User: Which surface does this antibody Fv cover on the Smr domain-containing protein from Bacillota?

Target: MERSWQGIIVLDLHGKNAYQARIAVDAALRRADRGVYRLRVIHGHNRGTVLRDLLSTYAAHEKVLRVAQYNAGTTDLILREM

Starting Fv: VH: QVQLVQSGAEVKKPGASVKVSCKASGYTFLDYSMHWVRQAPGQGLEWMGRIDLIDDGIKYAPRLQDRVTMTRDTSTSTVYMELSSLRSEDTAVYYCARAPGPYGTGMDVWGQGTTVTVSS VL: DVVMTQSPLSLPVTLGQPASISCKSSQSLLNKYGNNNLNWFQQRPGQSPRRLIYKNSQLDSGVPDRFSGSGSGTDFTLKISRVEAEDVGVYYCMQTLHGPQTFGQGTRLEIK

Predicted structure:
Amino acid sequence: MERSWQGIIVLDLHGKNAYQARIAVDAALRRADRGVYRLRVIHGHNRGTVLRDLLSTYAAHEKVLRVAQYNAGTTDLILREM
Amino acid sequence: QVQLVQSGAEVKKPGASVKVSCKASGYTFLDYSMHWVRQAPGQGLEWMGRIDLIDDGIKYAPRLQDRVTMTRDTSTSTVYMELSSLRSEDTAVYYCARAPGPYGTGMDVWGQGTTVTVSS
Amino acid sequence: DVVMTQSPLSLPVTLGQPASISCKSSQSLLNKYGNNNLNWFQQRPGQSPRRLIYKNSQLDSGVPDRFSGSGSGTDFTLKISRVEAEDVGVYYCMQTLHGPQTFGQGTRLEIK
């Protein structure tokens, strides 16, 4: 599976509300096997910071080591350091 | 500018109750849990409990569960902690503090503290 | 309850010198995904606590990189590479894996 070989899952949340985003992120984290070290989340910033701020709360998720705000429209969930 | 602003100092007699408020601003209230931590004079920190604002889950420290109640008012982004049957050993500074979830990380933003003095 | 034991309880340090604070837990804080659920807080005199470190090694935003956390499982260490005057205060470790959440008893850092 290509995502496991690369170690990164890319998730595009453009157009999703906070409820839809939470479902998508939780599902992606559930699918992340040991070969995945990062979930890169593309969420945009044109409609405020709602998704960015939601993603910052994922520092509490048991699979997540830390949250890195890459820029206003992209947030990485780091699962482990490579 | 994430802020947690607590109600003012209280002086109580033994056997009374105290209710401390914590008003949140600058973030999405329901995305976080709210924790309460107290600190007796010259002592360390004691975790009292939390309320998870997304699903209304509540967990109290076992030593306090018979006397503590935590509630919320989502319309005002405010959490309340009530401690009943007060004793002199309940004299402390009471902090509210938010966390993104019940476990995994500690509290990332703290209120200014509310001094509660219990004296006869 | 998980007991968190800090040492030393009092830590006088010369400005510019390193400092090291130990925190030991009565149960492992390592979760099944390899994350240590150990946090460090700083409380300056007269102030509310401030989180320094979460997940044992992850610095909070705005925390200087002279602070670091290390260890795993039951044994953890907070290090300050060069102590500054603003570092005076009490440092607490806290575990967030097991209910109820529990703090260490605190380490008072003072400049001598």
């Amino acid at each position: 599976m290509e995502r496991s070989w690369q170690g990164i899952i890319v998730l595009d949340l453009h157009g999703k509300n906070a409820y839809q985003a939470r479902i998508a992120v939780d599902a992606a984290l559930r699918r992340a096997d040991r070969g995945v070290y990062r979930l890169r989340v593309i969420h945009g910033h044109n409609r405020g910071t709602v998704l960015r701020d939601l993603l910052s709360t994922y520092a509490a998720h048991e699979k997540v080591l830390r949250v890195a705000q890459y820029n206003a429209g992209t947030t990485d969930l780091i699962l482990r350091e490579m | 500018q994430v802020q947690l602003v607590q109600s003012g100092a209280e002086v109580k007699k033994p056997g009374a109750s105290v209710k401390v408020s914590c008003k949140a601003s600058g973030y999405t209230f329901l995305d976080y849990s709210m924790h309460w931590v107290r600190q007796a004079p010259g002592q360390g920190l004691e975790w009292m409990g939390r309320i998870d604002l997304i699903d209304d889950g509540i967990k109290y420290a076992p030593r306090l569960q018979d006397r503590v109640t935590m509630t919320r008012d989502t319309s005002t982004s405010t959490v309340y902690m009530e401690l009943s049957s007060l004793r002199s050993e309940d004299t402390a500074v009471y902090y509210c503090a938010r966390a993104p979830g019940p476990y995994g990380t500690g509290m990332d933003v703290w209120g200014q503290g509310t001094t509660v003095t219990v004296s006869s | 309850d998980v007991v968190m034991t800090q040492s030393p309880l009092s830590l006088p340090v010369t400005l510019g010198q390193p400092a090291s604070i130990s925190c030991k837990s009565s149960q492992s804080l390592l979760n099944k995904y390899g994350n240590n659920n150990l946090n460090w807080f700083q409380q300056r005199p007269g102030q509310s606590p401030r989180r320094l470190i979460y997940k044992n090694s992850q610095l909070d935003s705005g925390v200087p990189d002279r602070f670091s956390g290390s260890g795993s499982g039951t044994d953890f260490t907070l290090k300050i590479s060069r102590v500054e005057a603003e570092d005076v205060g009490v440092y607490y470790c806290m575990q967030t894996l097991h209910g109820p959440q529990t703090f260490g008893q605190g380490t008072r850092l003072e400049i001598k």

Advisor: It covers a helical surface around target R22 and T57, plus the adjoining H61–V64 loop and the strand beyond. Numbering is sequential along each chain, without an antibody scheme. All structures here are computed, and their implied effects on binding have not been checked by experiment.

User: What about starting with heavy-chain D31N, S33T, I54L and G57D?

Advisor: Heavy-chain D31 forms a salt bridge with target R22, which heavy-chain I54 grazes; the other two lack steady contacts. This step is expected to help, so all four replacements enter the parent sequence.

The pose shifts. Heavy-chain N31 rests against target L54, and heavy-chain L54 against target A18, Y19 and R22. Heavy-chain D52 takes over the salt bridge and heavy-chain T28 hydrogen-bonds to target D53, while some light-chain contacts disappear. Better nonpolar packing around a still-paired arginine may explain the gain.

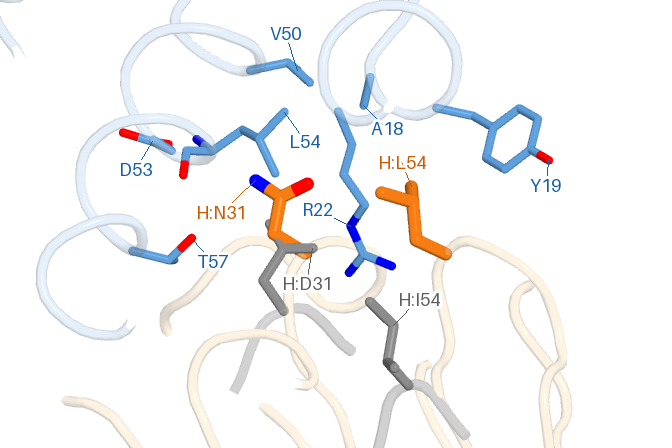
Heavy-chain D31N and I54L, old side chains gray and new ones orange, with target A18, Y19, R22 and L54 in blue. Each close-up shows one of several predicted models, with close polar atoms joined by dashes; the discussion ignores those that don't recur across predictions.

User: And heavy-chain Y32D, G101N and T105I with light-chain Y33R?

Advisor: The original heavy-chain residues touch target T57, R22 (faintly) and A60, respectively, and light-chain Y33 lies against target E62 and K63. The combination is predicted to be strongly deleterious. No reliable pose emerges, so contacts cannot explain why.

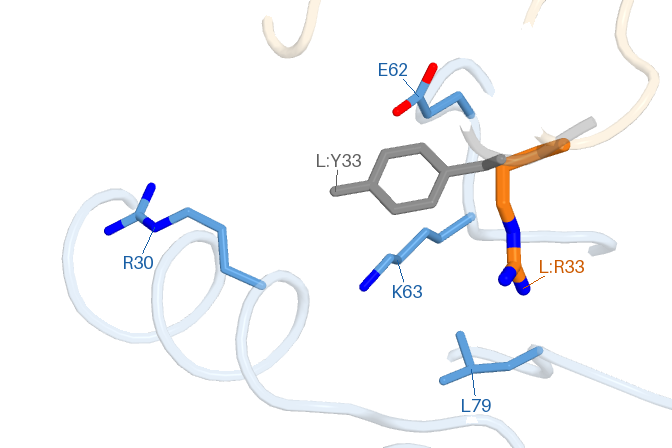
Light-chain Y33R with target R30, E62 and K63.

User: What do heavy-chain P100W and light-chain K55W do?

Advisor: The proline sits against target T57 and A60, while the lysine hydrogen-bonds to the backbone of target A59, H61 and V64. These replacements are expected to hurt badly. The antibody cannot be placed with confidence; perhaps two tryptophans are too bulky here.

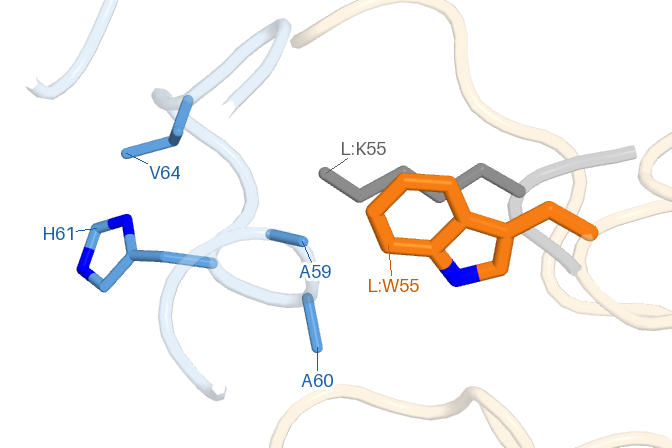
Light-chain K55W with target A59, A60, H61 and V64.

User: How about heavy-chain T105A and light-chain N35T?

Advisor: Heavy-chain T105 touches target A60, and light-chain N35 hydrogen-bonds to the backbone of target E62. The pair is predicted to be beneficial and joins the parent sequence. Both contacts persist, and the backbone of heavy-chain G104 gains a hydrogen bond to target E62. Shorter side chains may let the loops settle closer.

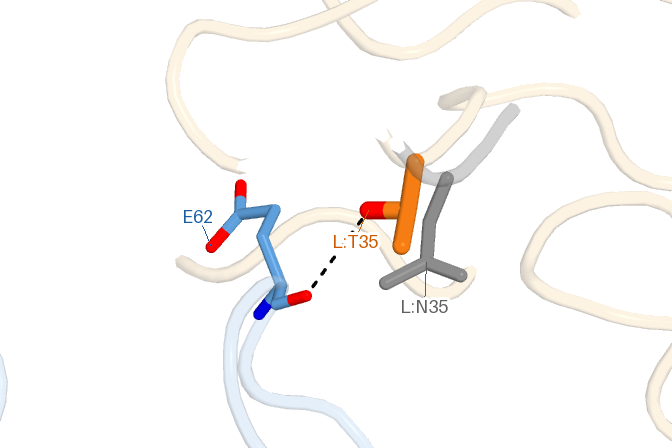
Light-chain N35T with target E62.

User: What happens with heavy-chain D57N and Y103P?

Advisor: The aspartate has no steady contact, whereas the tyrosine hydrogen-bonds to target D26 and Y58 and packs against them, A60 and H61. This step is expected to hurt and is not kept. Proline only brushes target E62, and heavy-chain P102 shifts from target R22 to T57, Y58 and H61. Losing the aromatic ring and its hydroxyl probably outweighs that repacking.

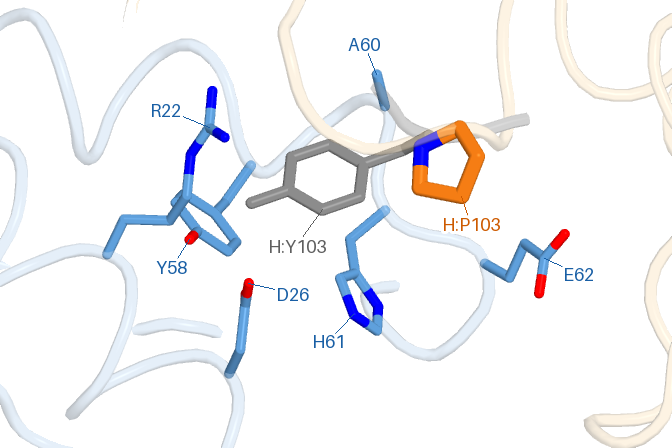
Heavy-chain Y103P with target D26, Y58, H61 and E62.

User: And light-chain N37Y with Q58I?

Advisor: The asparagine hydrogen-bonds to target E62; the glutamine scarcely reaches target L65. The change is predicted to be highly deleterious. Tyrosine still bonds to target E62, but heavy-chain G104 no longer does, and isoleucine finds no steady partner. The large ring may crowd the groups surrounding that glutamate.

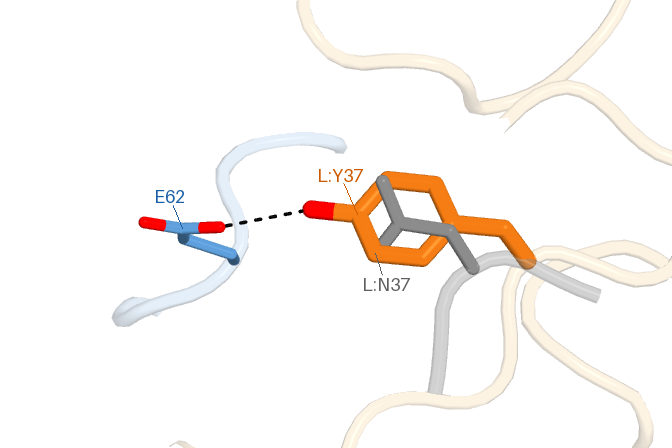
Light-chain N37Y with target E62.

User: What about heavy-chain M107P and light-chain N56A?

Advisor: Neither original residue touches the target consistently. Replacing them is expected to hurt. The new residues make no steady contact either, so the interface offers no explanation, though loop shape might be affected.

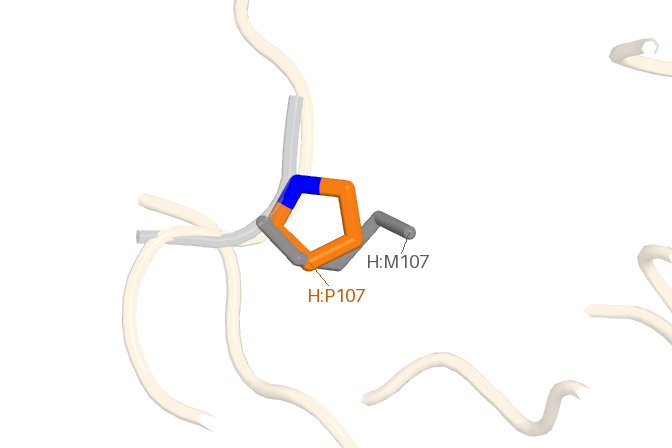
Heavy-chain M107P, with no target residue near enough to draw.

User: How do heavy-chain D55I and light-chain K55Y fare?

Advisor: The aspartate touches target Y19 and pairs with target R22, while the lysine bonds to the target backbone at A59, H61 and V64. This step is predicted to be markedly deleterious. Isoleucine keeps only the packing on target Y19. Tyrosine lies along target A60–E62 and bonds to the A60 backbone instead. It probably cannot mimic an ammonium group that gathers several carbonyls, and the lost salt bridge may also matter.

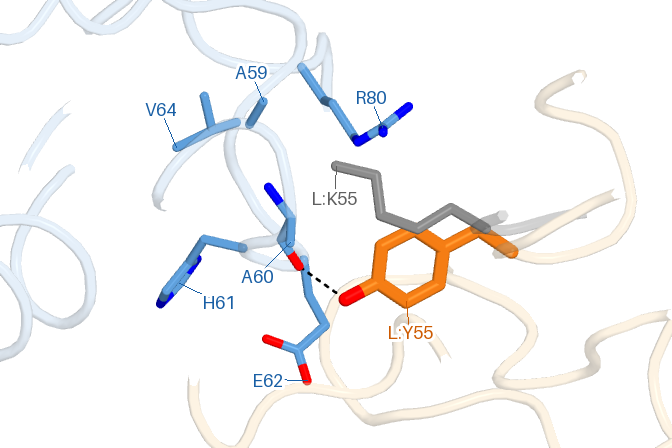
Light-chain K55Y with target A59, A60, H61, E62 and V64.

User: What if heavy-chain Y32S, P100Q and G104L accompany light-chain Y33E?

Advisor: Heavy-chain Y32 and P100 cover target T57, with the proline also on target A60. The glycine backbone bonds to target E62, and light-chain Y33 touches target E62 and K63. The set is expected to hurt considerably. Serine loses contact, glutamine retains only target T57, and leucine merely grazes target A60. The new glutamate keeps the tyrosine's neighbors, so repulsion from target E62 may compound the thinner packing.

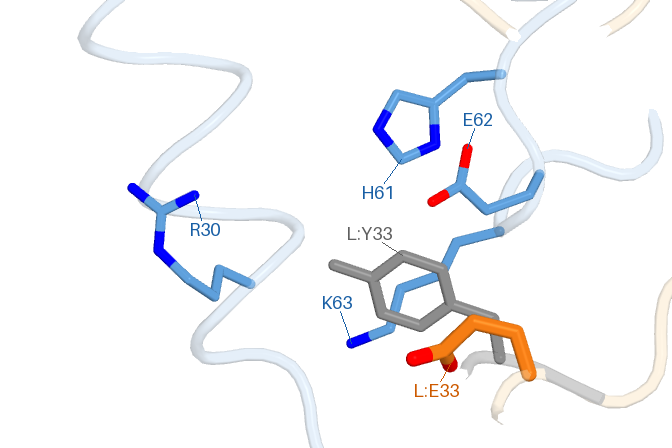
Light-chain Y33E with target R30, E62 and K63.

User: And heavy-chain P102A with Y103P?

Advisor: The proline rests on target R22, and the tyrosine engages target D26, Y58, A60 and H61. These replacements are predicted to be strongly deleterious. Alanine moves onto target A60 and H61, but the new proline hardly reaches the target, and hydrogen bonds to target D53 and E62 vanish elsewhere. Small residues seem unable to fill the tyrosine's site.

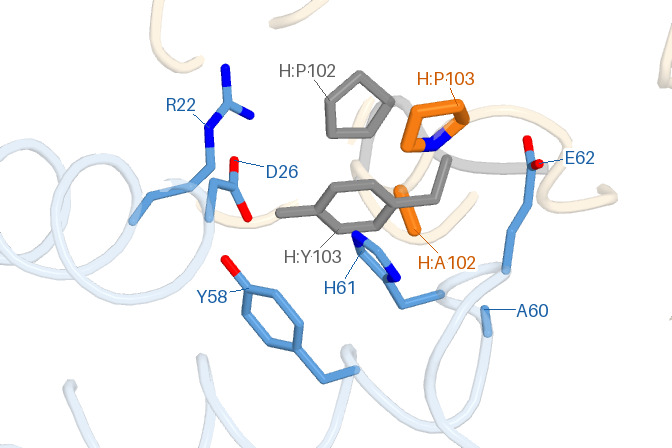
Heavy-chain P102A and Y103P with target R22, D26, Y58, A60 and H61.

User: What about heavy-chain Y103F with light-chain Y33N, T35V and Y54F?

Advisor: Heavy-chain Y103 hydrogen-bonds to target D26 and Y58. The light-chain residues respectively touch target E62 and K63, bond to the E62 backbone, and skim A59. This step is expected to hurt. Heavy-chain F103 and light-chain V35 still pack but lose their hydrogen bonds, light-chain N33 gains one to target E62, and light-chain F54 stays peripheral. The missing hydroxyl bonds are a plausible cost, though no replacement is isolated.

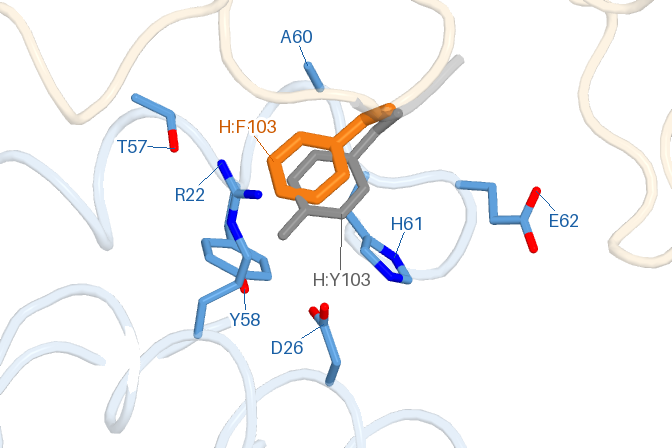
Heavy-chain Y103F with target D26, T57, Y58 and H61.

User: What do heavy-chain N31H and D52Y change?

Advisor: The asparagine bonds to the backbone of target V50 and touches target L54; the aspartate pairs with target R22. The result is predicted to be deleterious. Histidine adds contacts with target D53 and the L54 backbone, and tyrosine hydrogen-bonds to target R22. A neutral partner may be a poor exchange for the salt bridge.

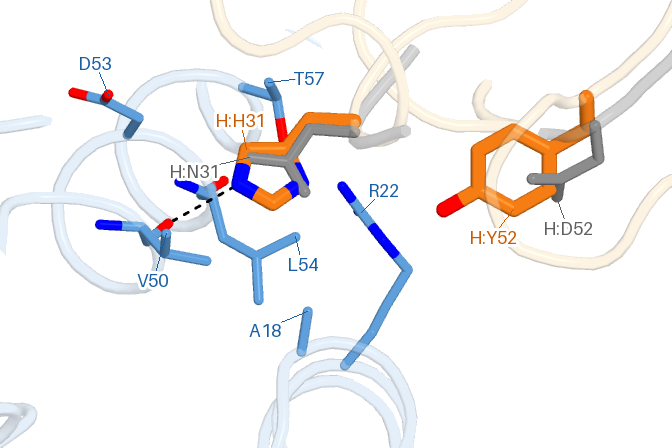
Heavy-chain N31H and D52Y with target R22, V50, D53 and L54.

User: And heavy-chain P100E and G101R with light-chain Y33F and Q58L?

Advisor: The proline contacts target T57 and A60, and the tyrosine target E62 and K63; the glycine and glutamine graze target R22 and L65, respectively. This combination is expected to hurt severely. Glutamate and phenylalanine preserve the packing, while leucine has no steady contact. Arginine forms a salt bridge with target D26, which heavy-chain Y103 releases, suggesting competition for one site.

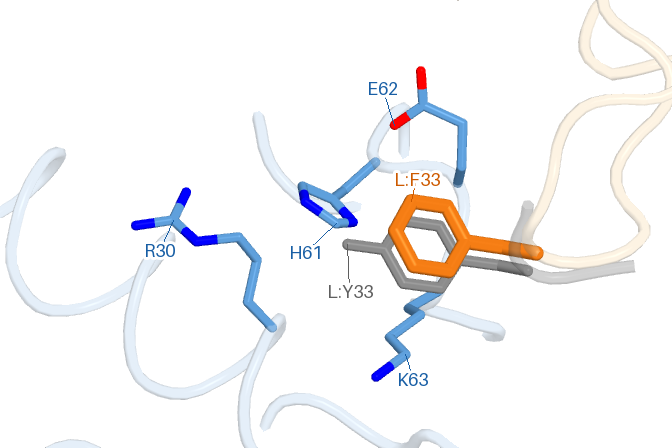
Light-chain Y33F with target R30, E62 and K63.

User: How about heavy-chain T28F and P100M?

Advisor: The threonine hydrogen-bonds to target D53, and the proline lies on target T57 and A60. The pair is expected to help and enters the parent sequence. Phenylalanine spreads over target T49, V50 and D53, methionine keeps the proline's contacts, and heavy-chain N31 and Y32 now bond to target D53. The likely benefit is broader nonpolar contact that leaves the aspartate with polar partners, though the credit cannot be divided.

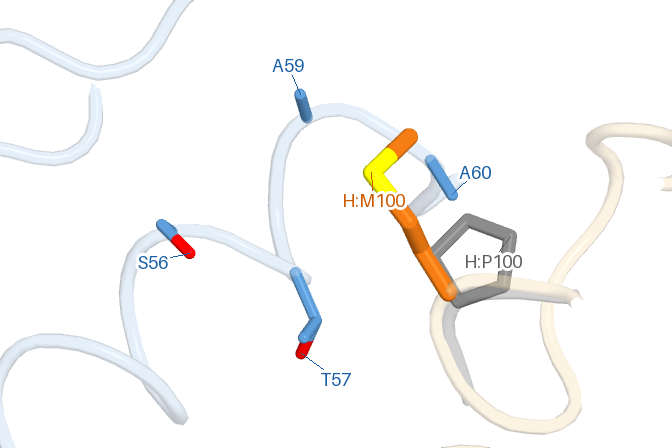
Heavy-chain P100M with target S56, T57, A59 and A60.

User: What happens with heavy-chain Y103E and A105T?

Advisor: The tyrosine bonds to target D26 and Y58, and both original residues touch target A60. This step is predicted to be highly deleterious. Threonine stays on target A60, but glutamate makes no steady contact and neighboring loop residues lose theirs with target R22 and A60. Removing the ring and putting negative charge near target D26 probably both contribute.

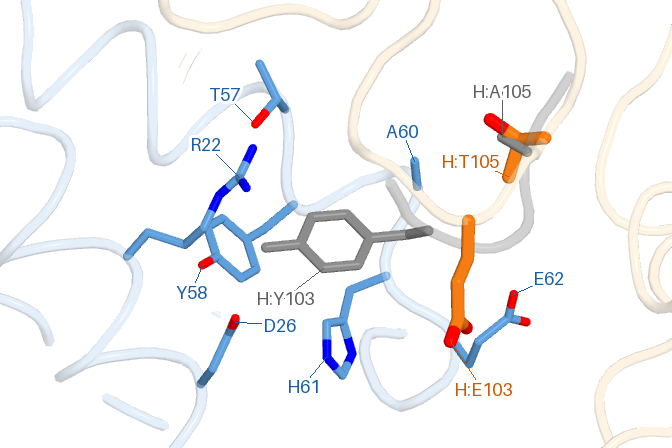
Heavy-chain Y103E and A105T with target D26, Y58, A60 and H61.

User: Which design comes out best, and what does this target want?

Advisor: The best carries heavy-chain T28F, D31N, S33T, I54L, G57D, P100M and T105A with light-chain N35T. Together they are predicted to be strongly beneficial relative to the start.

Final Fv: VH: QVQLVQSGAEVKKPGASVKVSCKASGYFFLNYTMHWVRQAPGQGLEWMGRIDLLDDDIKYAPRLQDRVTMTRDTSTSTVYMELSSLRSEDTAVYYCARAMGPYGAGMDVWGQGTTVTVSS VL: DVVMTQSPLSLPVTLGQPASISCKSSQSLLNKYGTNNLNWFQQRPGQSPRRLIYKNSQLDSGVPDRFSGSGSGTDFTLKISRVEAEDVGVYYCMQTLHGPQTFGQGTRLEIK

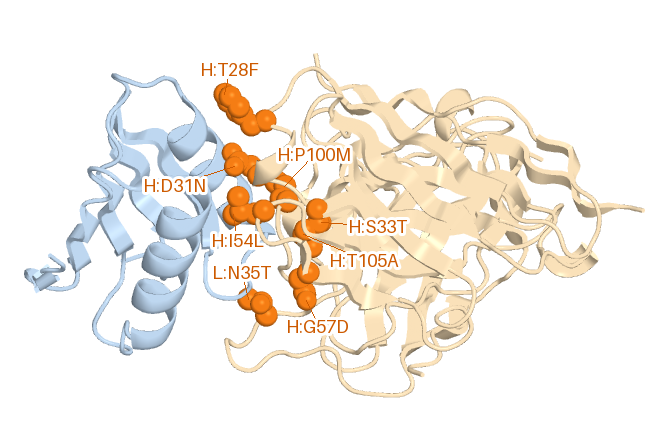
The final complex, target pale blue and binder pale orange, with side chains that differ from the start as orange spheres.

Because replacements come in groups, individual preferences are inferences. The predictions favor tyrosine at heavy-chain 103, offering a ring to target Y58, A60 and H61 and a hydroxyl to target D26 and Y58. They favor lysine at light-chain 55 for the target backbone, and aspartate at heavy-chain 52 for target R22.

Around target E62, they favor compact polar light-chain T35 and N37, aromatic light-chain Y33, and small heavy-chain G104 and A105. Nonpolar heavy-chain F28, L54 and M100 cover the helices, while heavy-chain N31 and Y32 supply hydrogen bonds to target D53.

They disfavor losing the central tyrosine or crowding its site, trading the lysine or salt-bridging aspartates for bulky neutral residues, and placing negative charge beside target D26 or E62.